The binder covers a mostly helical surface of ribonuclease VapC from Burkholderiaceae, where leucine, methionine and phenylalanine side chains lie among acidic groups and polar loop residues.

Target sequence: MTVAAPNRFAVDSNVVVYLFSNDAAKADKAEALMACERSNPVISTQVMNEVTLVVSRKMGLSWPEIESILEDVEVLCEVVPLTLEVHKEARRVAAHYGFRFYDSCIIAFALLNDCDVLYSEDMHHGQVIFDRLTVVNPFL

The binder is a nanobody, whose starting sequence is: QLQLVESGGGLVQAGGSMRLSCAASRNIDHAIVGWHRQAPGKQRELVAKIIISYTDYADSVKGRFTISRDNTKNTVYLQMNSLKVEDTAVYYCAALDLSERRLYWGQGTQVTVSS

Predicted complex (target, then binder):
């Protein structure tokens, strides 16, 4: 990890999804990151939606089983609802940086939740947003 | 704290079968449990993973290995069939306890497949 341990960090849905992957290298890194003793990863309700889709479609689990996994994710992570204020900030991020809109939503979420770092595989590693948030690919 | 104890390893001839057990010291219903292996001089690799009823396998063992669990005994099993010399390794049980955000490892059990 090329960034000092953050006080508060967000993770993208793909990081959470790798917990369920059979790719040992990525799963091991995701497990270590999510098991951070210092603080719970911060995730949005949209990340919860994406996890729900993965566990229901890929894993073929029943709704009681899905609920069990989601309850565990809620213990593992600090889950924060998406708000209109996040959406407004996402528009500003997208306009300023030219990122895809859904990436801008995740970045805006992290900014408005006072995160120092956003962990994501799919964004530019090392990108600094408004001198406040660093995007880190934990799989490099 | 969770303790994991692997058992069932030993010497087996190629083509044979063996069943490994991973006994947990407490309930593991809220854990992602996996079997990993490490051959001499190689990196540890995931062999099989079980999450509730969902199972997944490394390509090298698909169709030969089966992971299962018995929650009444807090035990996860790895049934290994059609064993090959390249399956020779120390096999480790690992559990990520989602409710505690903790990753636990067992001590390992040696599996040796002779030709």
């Amino acid at each position: 990890m090329t960034v000092a341990a953050p006080n508060r960090f967000a993770v993208d849905s793909n990081v959470v999804v790798y917990l369920f992957s059979n790719d040992a290298a990525k799963a091991d890194k995701a497990e270590a990151l999510m098991a951070c003793e210092r603080s719970n990863p911060v995730i949005s309700t949209q990340v919860m939606n994406e996890v729900t889709l993965v566990v229901s479609r890929k894993m073929g689990l029943s709704w009681p089983e899905i609920e069990s996994i989601l309850e565990d994710v809620e213990v593992l992570c600090e889950v924060v609802p998406l708000t209109l204020e996040v959406h407004k900030e996402a528009r500003r991020v997208a306009a300023h940086y030219g990122f895809r809109f859904y990436d801008s939503c995740i970045i805006a979420f992290a900014l408005l939740n006072d995160c120092d770092v956003l962990y994501s595989e799919d964004m530019h590693h090392g990108q600094v947003i408004f001198d406040r948030l660093t995007v880190v690919n934990p799989f490099l | 704290q969770l303790q994991l104890v692997e058992s069932g390893g030993g010497l087996v001839q190629a083509g044979g079968s063996m069943r490994l057990s991973c006994a947990a010291s407490r309930n593991i219903d809220h854990a992602i449990v996996g079997w990993h292996r490490q051959a001499p001089g190689k990196q540890r690799e995931l062999v099989a993973k079980i999450i509730i009823s969902y199972t997944d396998y490394a390509d090298s063992v698909k169709g030969r290995f089966t992971i299962s669990r018995d929650n009444t005994k807090n035990t996860v099993y790895l049934q290994m069939n059609s064993l090959k010399v390249e399956d020779t390794a120390v096999y480790y049980c690992a559990a990520l306890d989602l409710s505690e955000r903790r990753l636990y490892w067992g001590q390992g059990t040696q599996v040796t497949v002779s030709s």

Residues are numbered sequentially along each chain, not by an antibody scheme, and every substitution is in the binder. All structures and outcomes here are computed predictions, untested by experiment.

The starting design reaches the target mainly through its three binding loops, CDR1, CDR2 and CDR3. Each mutant is made from, and compared with, the best design so far, called the parent.

Asp56 to Asn with Arg101 to Gly is predicted to leave binding about the same, and the parent stays. Asp56, in CDR2, hydrogen-bonds to target Asn22. Arg101, in CDR3, bonds to target Asn40 and the backbone of Cys36 and Ser39, and lies against Leu76. The mutant has no reliable modelled position, so contacts cannot explain the tie.

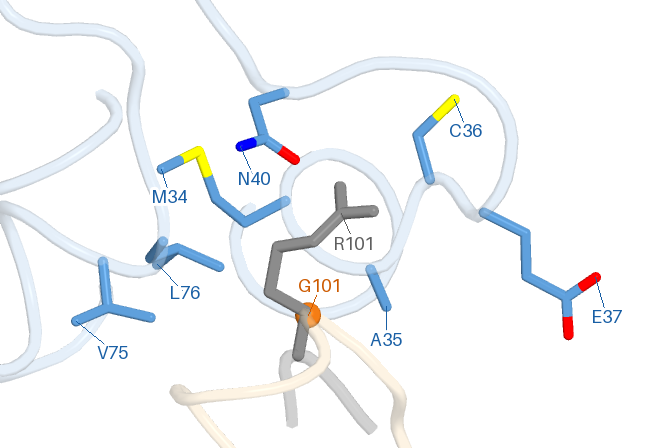
Arg101 to Gly, with the old residue gray, the new one orange and target residues, including Cys36, Asn40 and Leu76, blue. The close-ups each come from a single predicted structure, whose polar contacts are dashed; some don't hold up in repeat predictions, and the text doesn't count them.

Arg101 to Leu gives a poorer predicted binder. Leucine could in principle still meet target Leu76, but its side chain cannot donate arginine's hydrogen bonds. How this mutant sits on the target is uncertain.

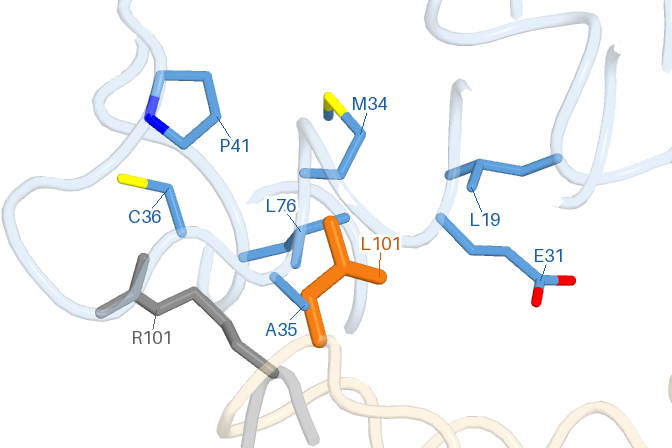
Arg101 to Leu, overlaid on the parent's pose, near target Met34, Cys36 and Leu76.

Tyr54 to Ile with Arg101 to Phe is expected to reduce affinity. In the parent, Tyr54 of CDR2 rests on target Met59. The pair removes both that ring and arginine's polar tip, and without a dependable structure neither can be singled out.

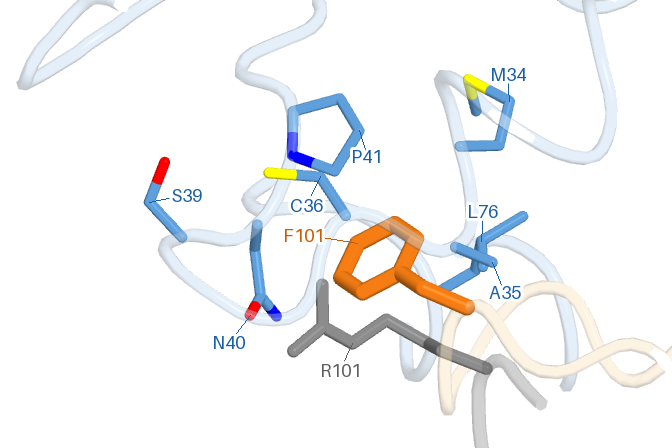
Arg101 to Phe, overlaid on the parent's pose, near target Ser39, Asn40 and Leu76.

Ile52 to Lys, in CDR2, is predicted to strengthen binding. Lysine keeps isoleucine's packing against target Glu65 and Ile69, and adds a hydrogen bond to Ser68 and a salt bridge to Asp72. A hydrocarbon stem ending in a positive charge seems well matched to this partly nonpolar, acidic helix. Nearby, the binder's Ser53 gains a backbone hydrogen bond to target Glu65, and its Tyr54 reaches target Leu61. This mutant becomes the parent.

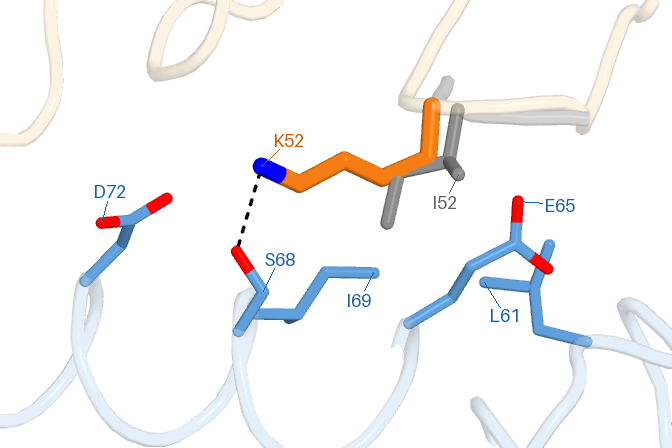
Ile52 to Lys beside target Glu65, Ser68, Ile69 and Asp72.

Tyr54 to Gly is predicted to be harmful. The tyrosine now covers target Met59 and Leu61, and glycine has no side chain to do so. Lost nonpolar contact is the likely cost, though the mutant's placement is unresolved.

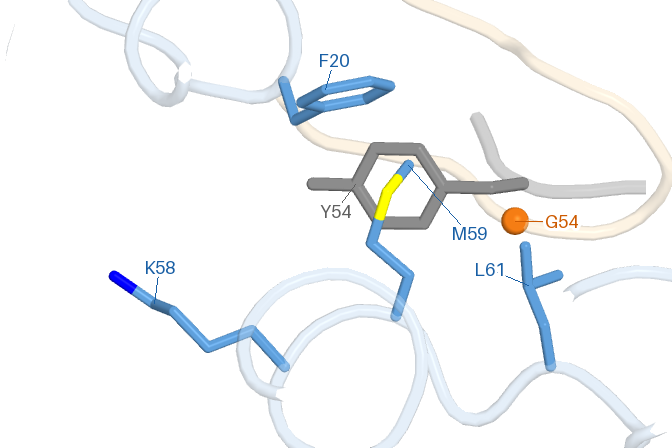
Tyr54 to Gly beside target Phe20, Lys58, Met59 and Leu61.

Changing Arg101 to Ser weakens predicted binding. In this parent, arginine bonds to target Asn40 and the Ser39 backbone while touching Leu76. Serine is polar but probably too short to reach the same partners; no trustworthy model shows what it does instead.

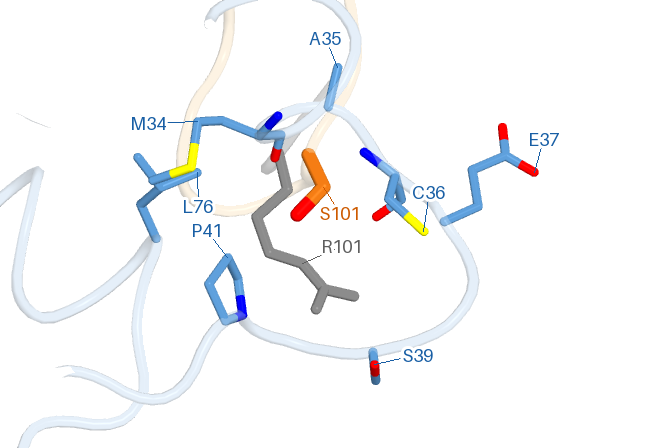
Arg101 to Ser, overlaid on the parent's pose, near target Cys36, Ser39 and Leu76.

With Tyr54 to Val, the nanobody is a poorer predicted binder. Valine is hydrophobic, but its short, branched side chain may not span target Met59 and Leu61 as the ring does. That inference rests on the parent's structure alone.

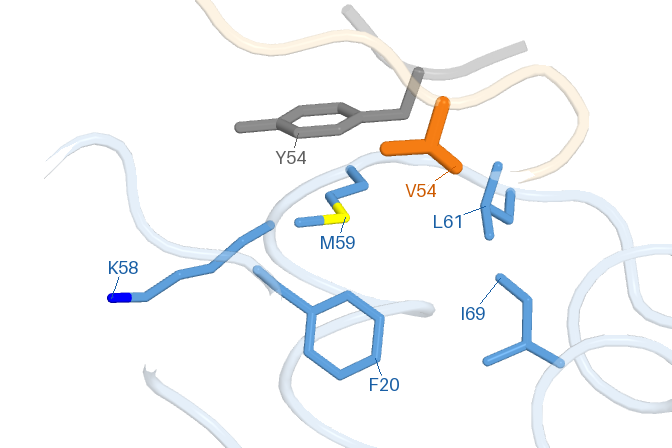
Tyr54 to Val beside target Phe20, Met59 and Leu61.

Arg101 to Tyr is expected to reduce affinity. Tyrosine offers bulk and a hydroxyl, yet a rigid ring may fit badly where flexible arginine reaches target Ser39 and Asn40. The modelled complex is too uncertain to confirm this.

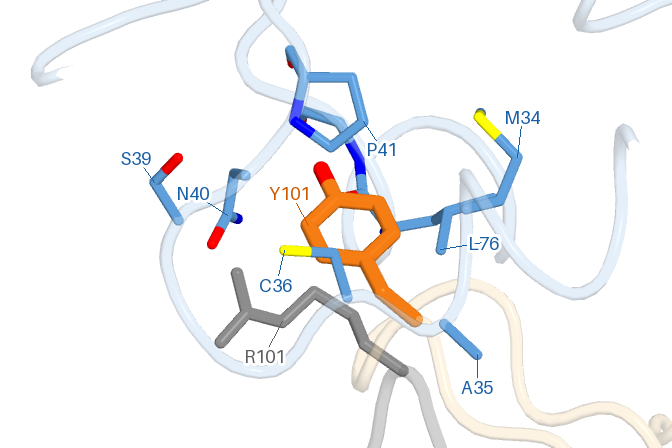
Arg101 to Tyr, overlaid on the parent's pose, near target Ser39, Asn40 and Leu76.

Ile32 to Glu with Lys52 to Thr is predicted to weaken binding greatly. Ile32, in CDR1, lies against target Phe20, where a carboxylate would be costly to bury, and threonine lacks the charge that pairs Lys52 with target Asp72. Either could be responsible, and no clear binding mode emerges.

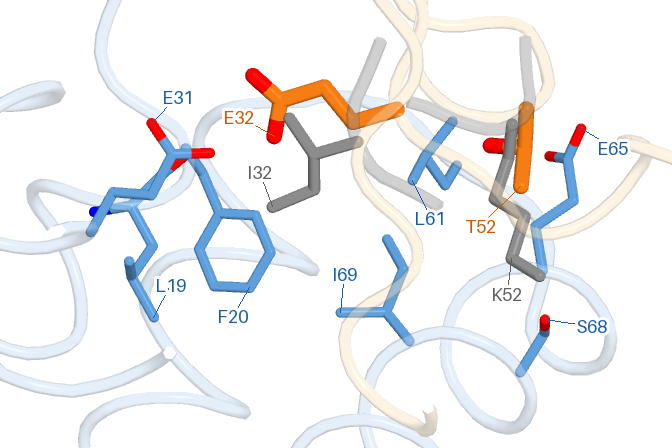
Ile32 to Glu and Lys52 to Thr, with target Phe20, Glu65, Ser68 and Ile69.

Asp56 to Phe makes a far poorer predicted binder. Aspartate sits against target Asn22, in a polar loop. The mutant cannot be placed reliably, but a large nonpolar ring plausibly crowds that loop while offering it no hydrogen bond.

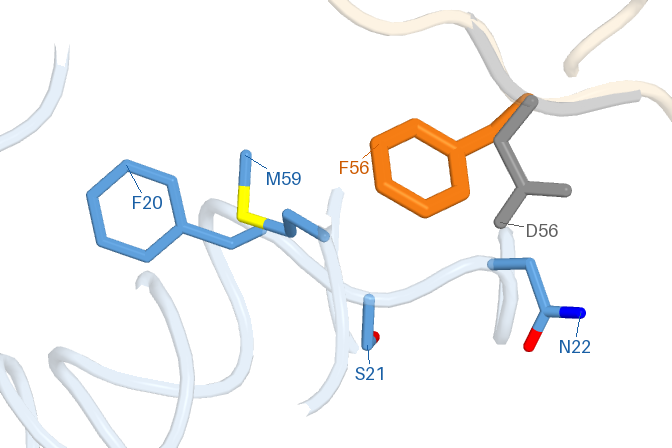
Asp56 to Phe, overlaid on the parent's pose, near target Ser21 and Asn22.

Leu96 to Phe, in CDR3, is expected to enhance affinity. Both side chains lean on target Glu31, so no new partner accounts for the gain. The broader ring may simply fill the space against this helix better. Phe96 is carried forward with Lys52.

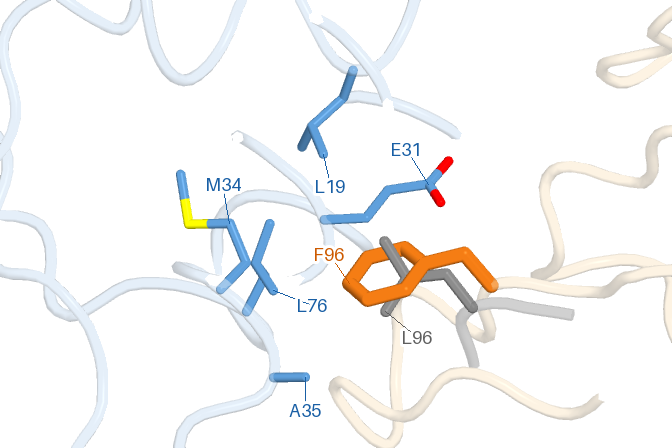
Leu96 to Phe beside target Leu19, Glu31 and Met34.

On this parent, Asp56 to Asn with Arg101 to Gly is predicted to be helpful. Asn56 keeps aspartate's hydrogen bond and packing with target Asn22, without the charge. Gly101 gives up arginine's bonds to target Asn40 and the backbone of Met34, Cys36 and Ser39, and only grazes Met34, Ala35 and Leu76. Meanwhile the binder's Lys52 gains contact with target Leu61, and its Phe96 with target Leu19.

The same pair made little difference before Lys52 and Phe96 were present, so it may work by letting those residues settle more closely. Neither substitution is isolated, and both pass into the new parent.

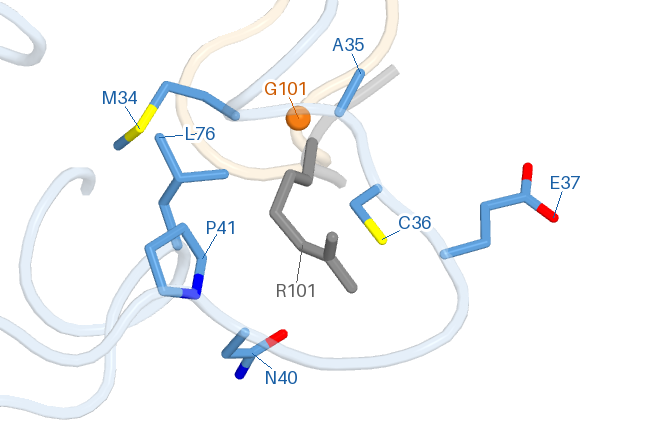
Arg101 to Gly beside target Met34, Ala35, Asn40 and Leu76.

His30 to Tyr, in CDR1, sharply weakens predicted binding. Histidine lies against target Asp72 and hydrogen-bonds to it. Tyrosine holds its donor group farther out and may not fit that geometry, although the mutant's own arrangement is unclear.

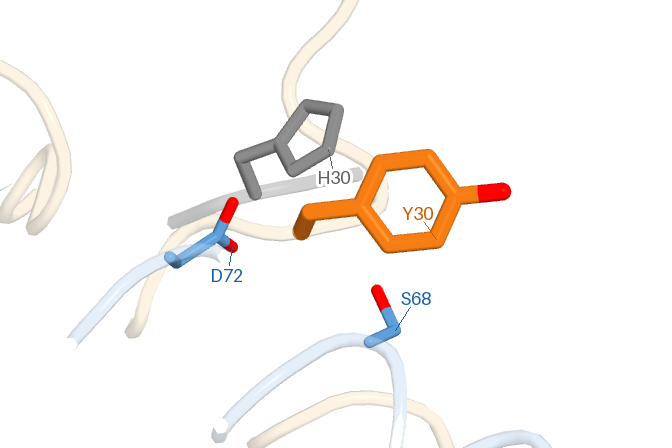
His30 to Tyr, overlaid on the parent's pose, near target Ser68 and Asp72.

Phe96 to Val with Leu98 to His is expected to reduce affinity severely. Valine has much less surface to offer target Leu19 and Glu31, while histidine puts a polar ring where Leu98 meets target Asp72. CDR3 packing probably suffers, but no credible complex shows where.

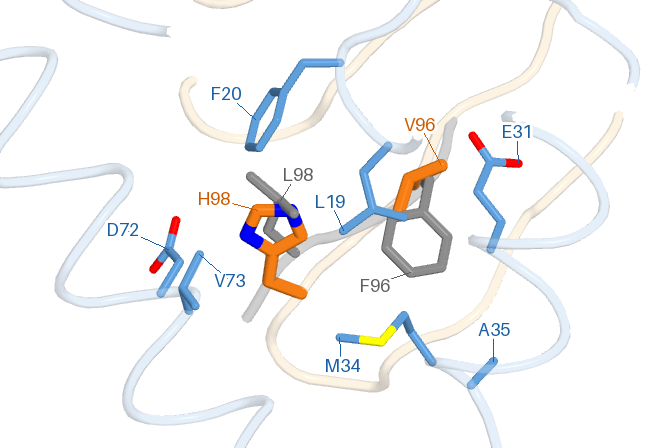
Phe96 to Val and Leu98 to His, overlaid on the parent's pose, near target Leu19, Glu31 and Asp72.

Asn56 to Arg with Leu98 to Asn yields a much poorer predicted binder, with no settled orientation. Arginine may be too long to preserve the bond to target Asn22, and asparagine removes nonpolar surface beside target Asp72. Their effects cannot be separated.

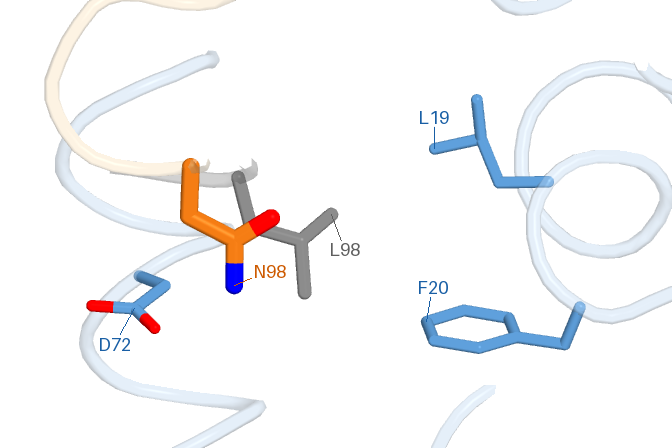
Leu98 to Asn, overlaid on the parent's pose, near target Leu19, Phe20 and Asp72.

Tyr54 to Leu with Ser99 to Met is predicted to be harmful. Leucine still meets target Met59 and Leu61, and methionine in CDR3 presses on target Asp72 and Val75, which serine only brushes. The binder's Lys52 gains packing with target Ser68 and a salt bridge to Asp72 that this parent lacks, and its Phe96 reaches target Met34. However, the binder's Ile32, Ile51 and Lys52 lose target Phe20, Met59 and Leu61, respectively. Those hydrophobic contacts may matter more than the additions.

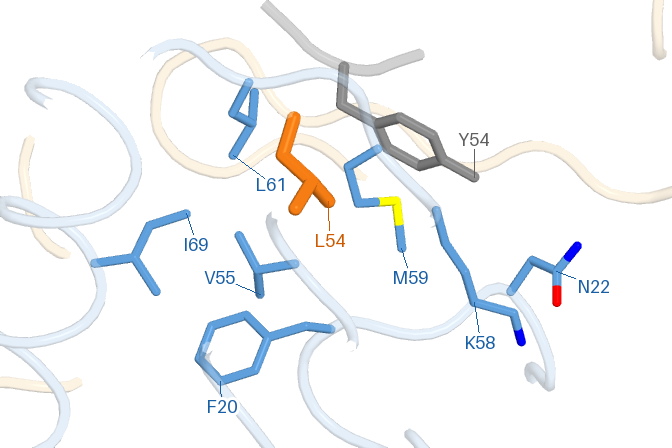
Tyr54 to Leu beside target Phe20, Met59 and Leu61.

Lys49 to Ile with Lys52 to Gln, both in CDR2, is predicted to weaken binding greatly. Lys49 hydrogen-bonds to the backbone of target Ser21, whereas isoleucine scarcely reaches Ser21 or Phe20. Gln52 keeps lysine's contacts with target Leu61, Glu65, Ser68 and Ile69, and the binder's Ile51 shifts from target Met59 to Ile69. The missing backbone bond is a plausible cause, but so is the loss of positive charge near an acidic surface.

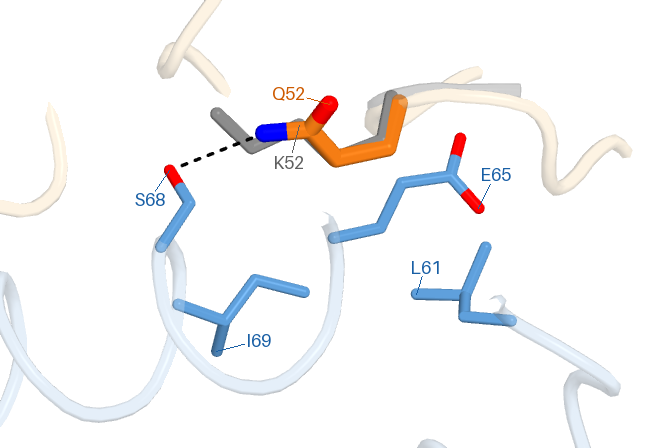
Lys52 to Gln beside target Leu61, Glu65, Ser68 and Ile69.

Gly101 to Glu with Leu103 to Arg, both in CDR3, gives a far poorer predicted binder. Glu101 now rests on target Ala35 and Leu76, and Arg103 forms salt bridges with target Asp28 and Glu31, where leucine hardly touched Glu31. These gains may be outweighed by placing a carboxylate on nonpolar residues, or by the binder's Phe96 losing contact with target Leu19.

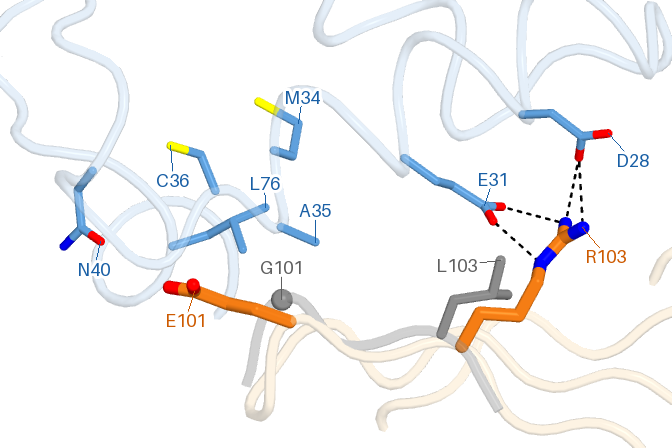
Gly101 to Glu and Leu103 to Arg, with target Asp28, Glu31, Ala35 and Leu76.

The best design overall carries Ile52 to Lys, Asp56 to Asn, Leu96 to Phe and Arg101 to Gly. It is a far better predicted binder than the start, and its interface is modelled with confidence.

Final sequence: QLQLVESGGGLVQAGGSMRLSCAASRNIDHAIVGWHRQAPGKQRELVAKIIKSYTNYADSVKGRFTISRDNTKNTVYLQMNSLKVEDTAVYYCAAFDLSEGRLYWGQGTQVTVSS

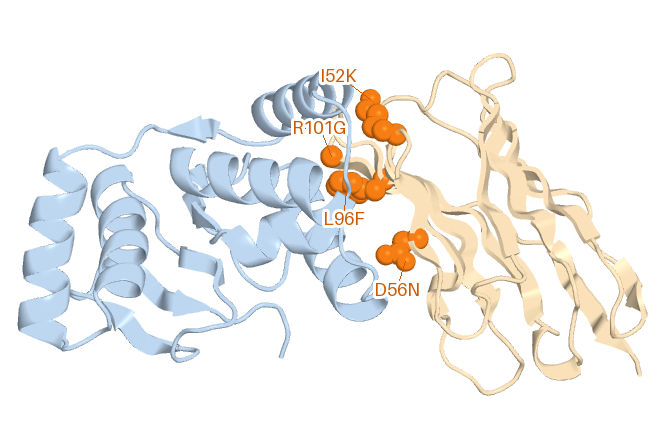
The final complex, with the target pale blue, the binder pale orange and side chains that differ from the start as orange spheres.

Against this target, the predictions favor hydrophobic cover for its Leu19, Phe20, Met59 and Leu61, supplied by the binder's Ile32 and Ile51 and by aromatic rings at positions 54 and 96. Along the target's acidic helix, from Glu65 to Asp72, they favor a long, positive side chain at binder position 52, supported by hydrogen bonds from His30 and Ser53 and packing from Leu98. The target's Ser21 and Asn22 are best served by the binder's Lys49 and a compact polar residue at 56.

The predictions disfavor shrinking binder position 54, or placing tyrosine at 30 or phenylalanine at 56. At 101, arginine is preferred to leucine, serine or tyrosine, while glycine is favored only in company with Asn56, Lys52 and Phe96. Avoid trading the central hydrophobic packing for extra contacts elsewhere, since the mutants that do so are poorer predicted binders even with new salt bridges.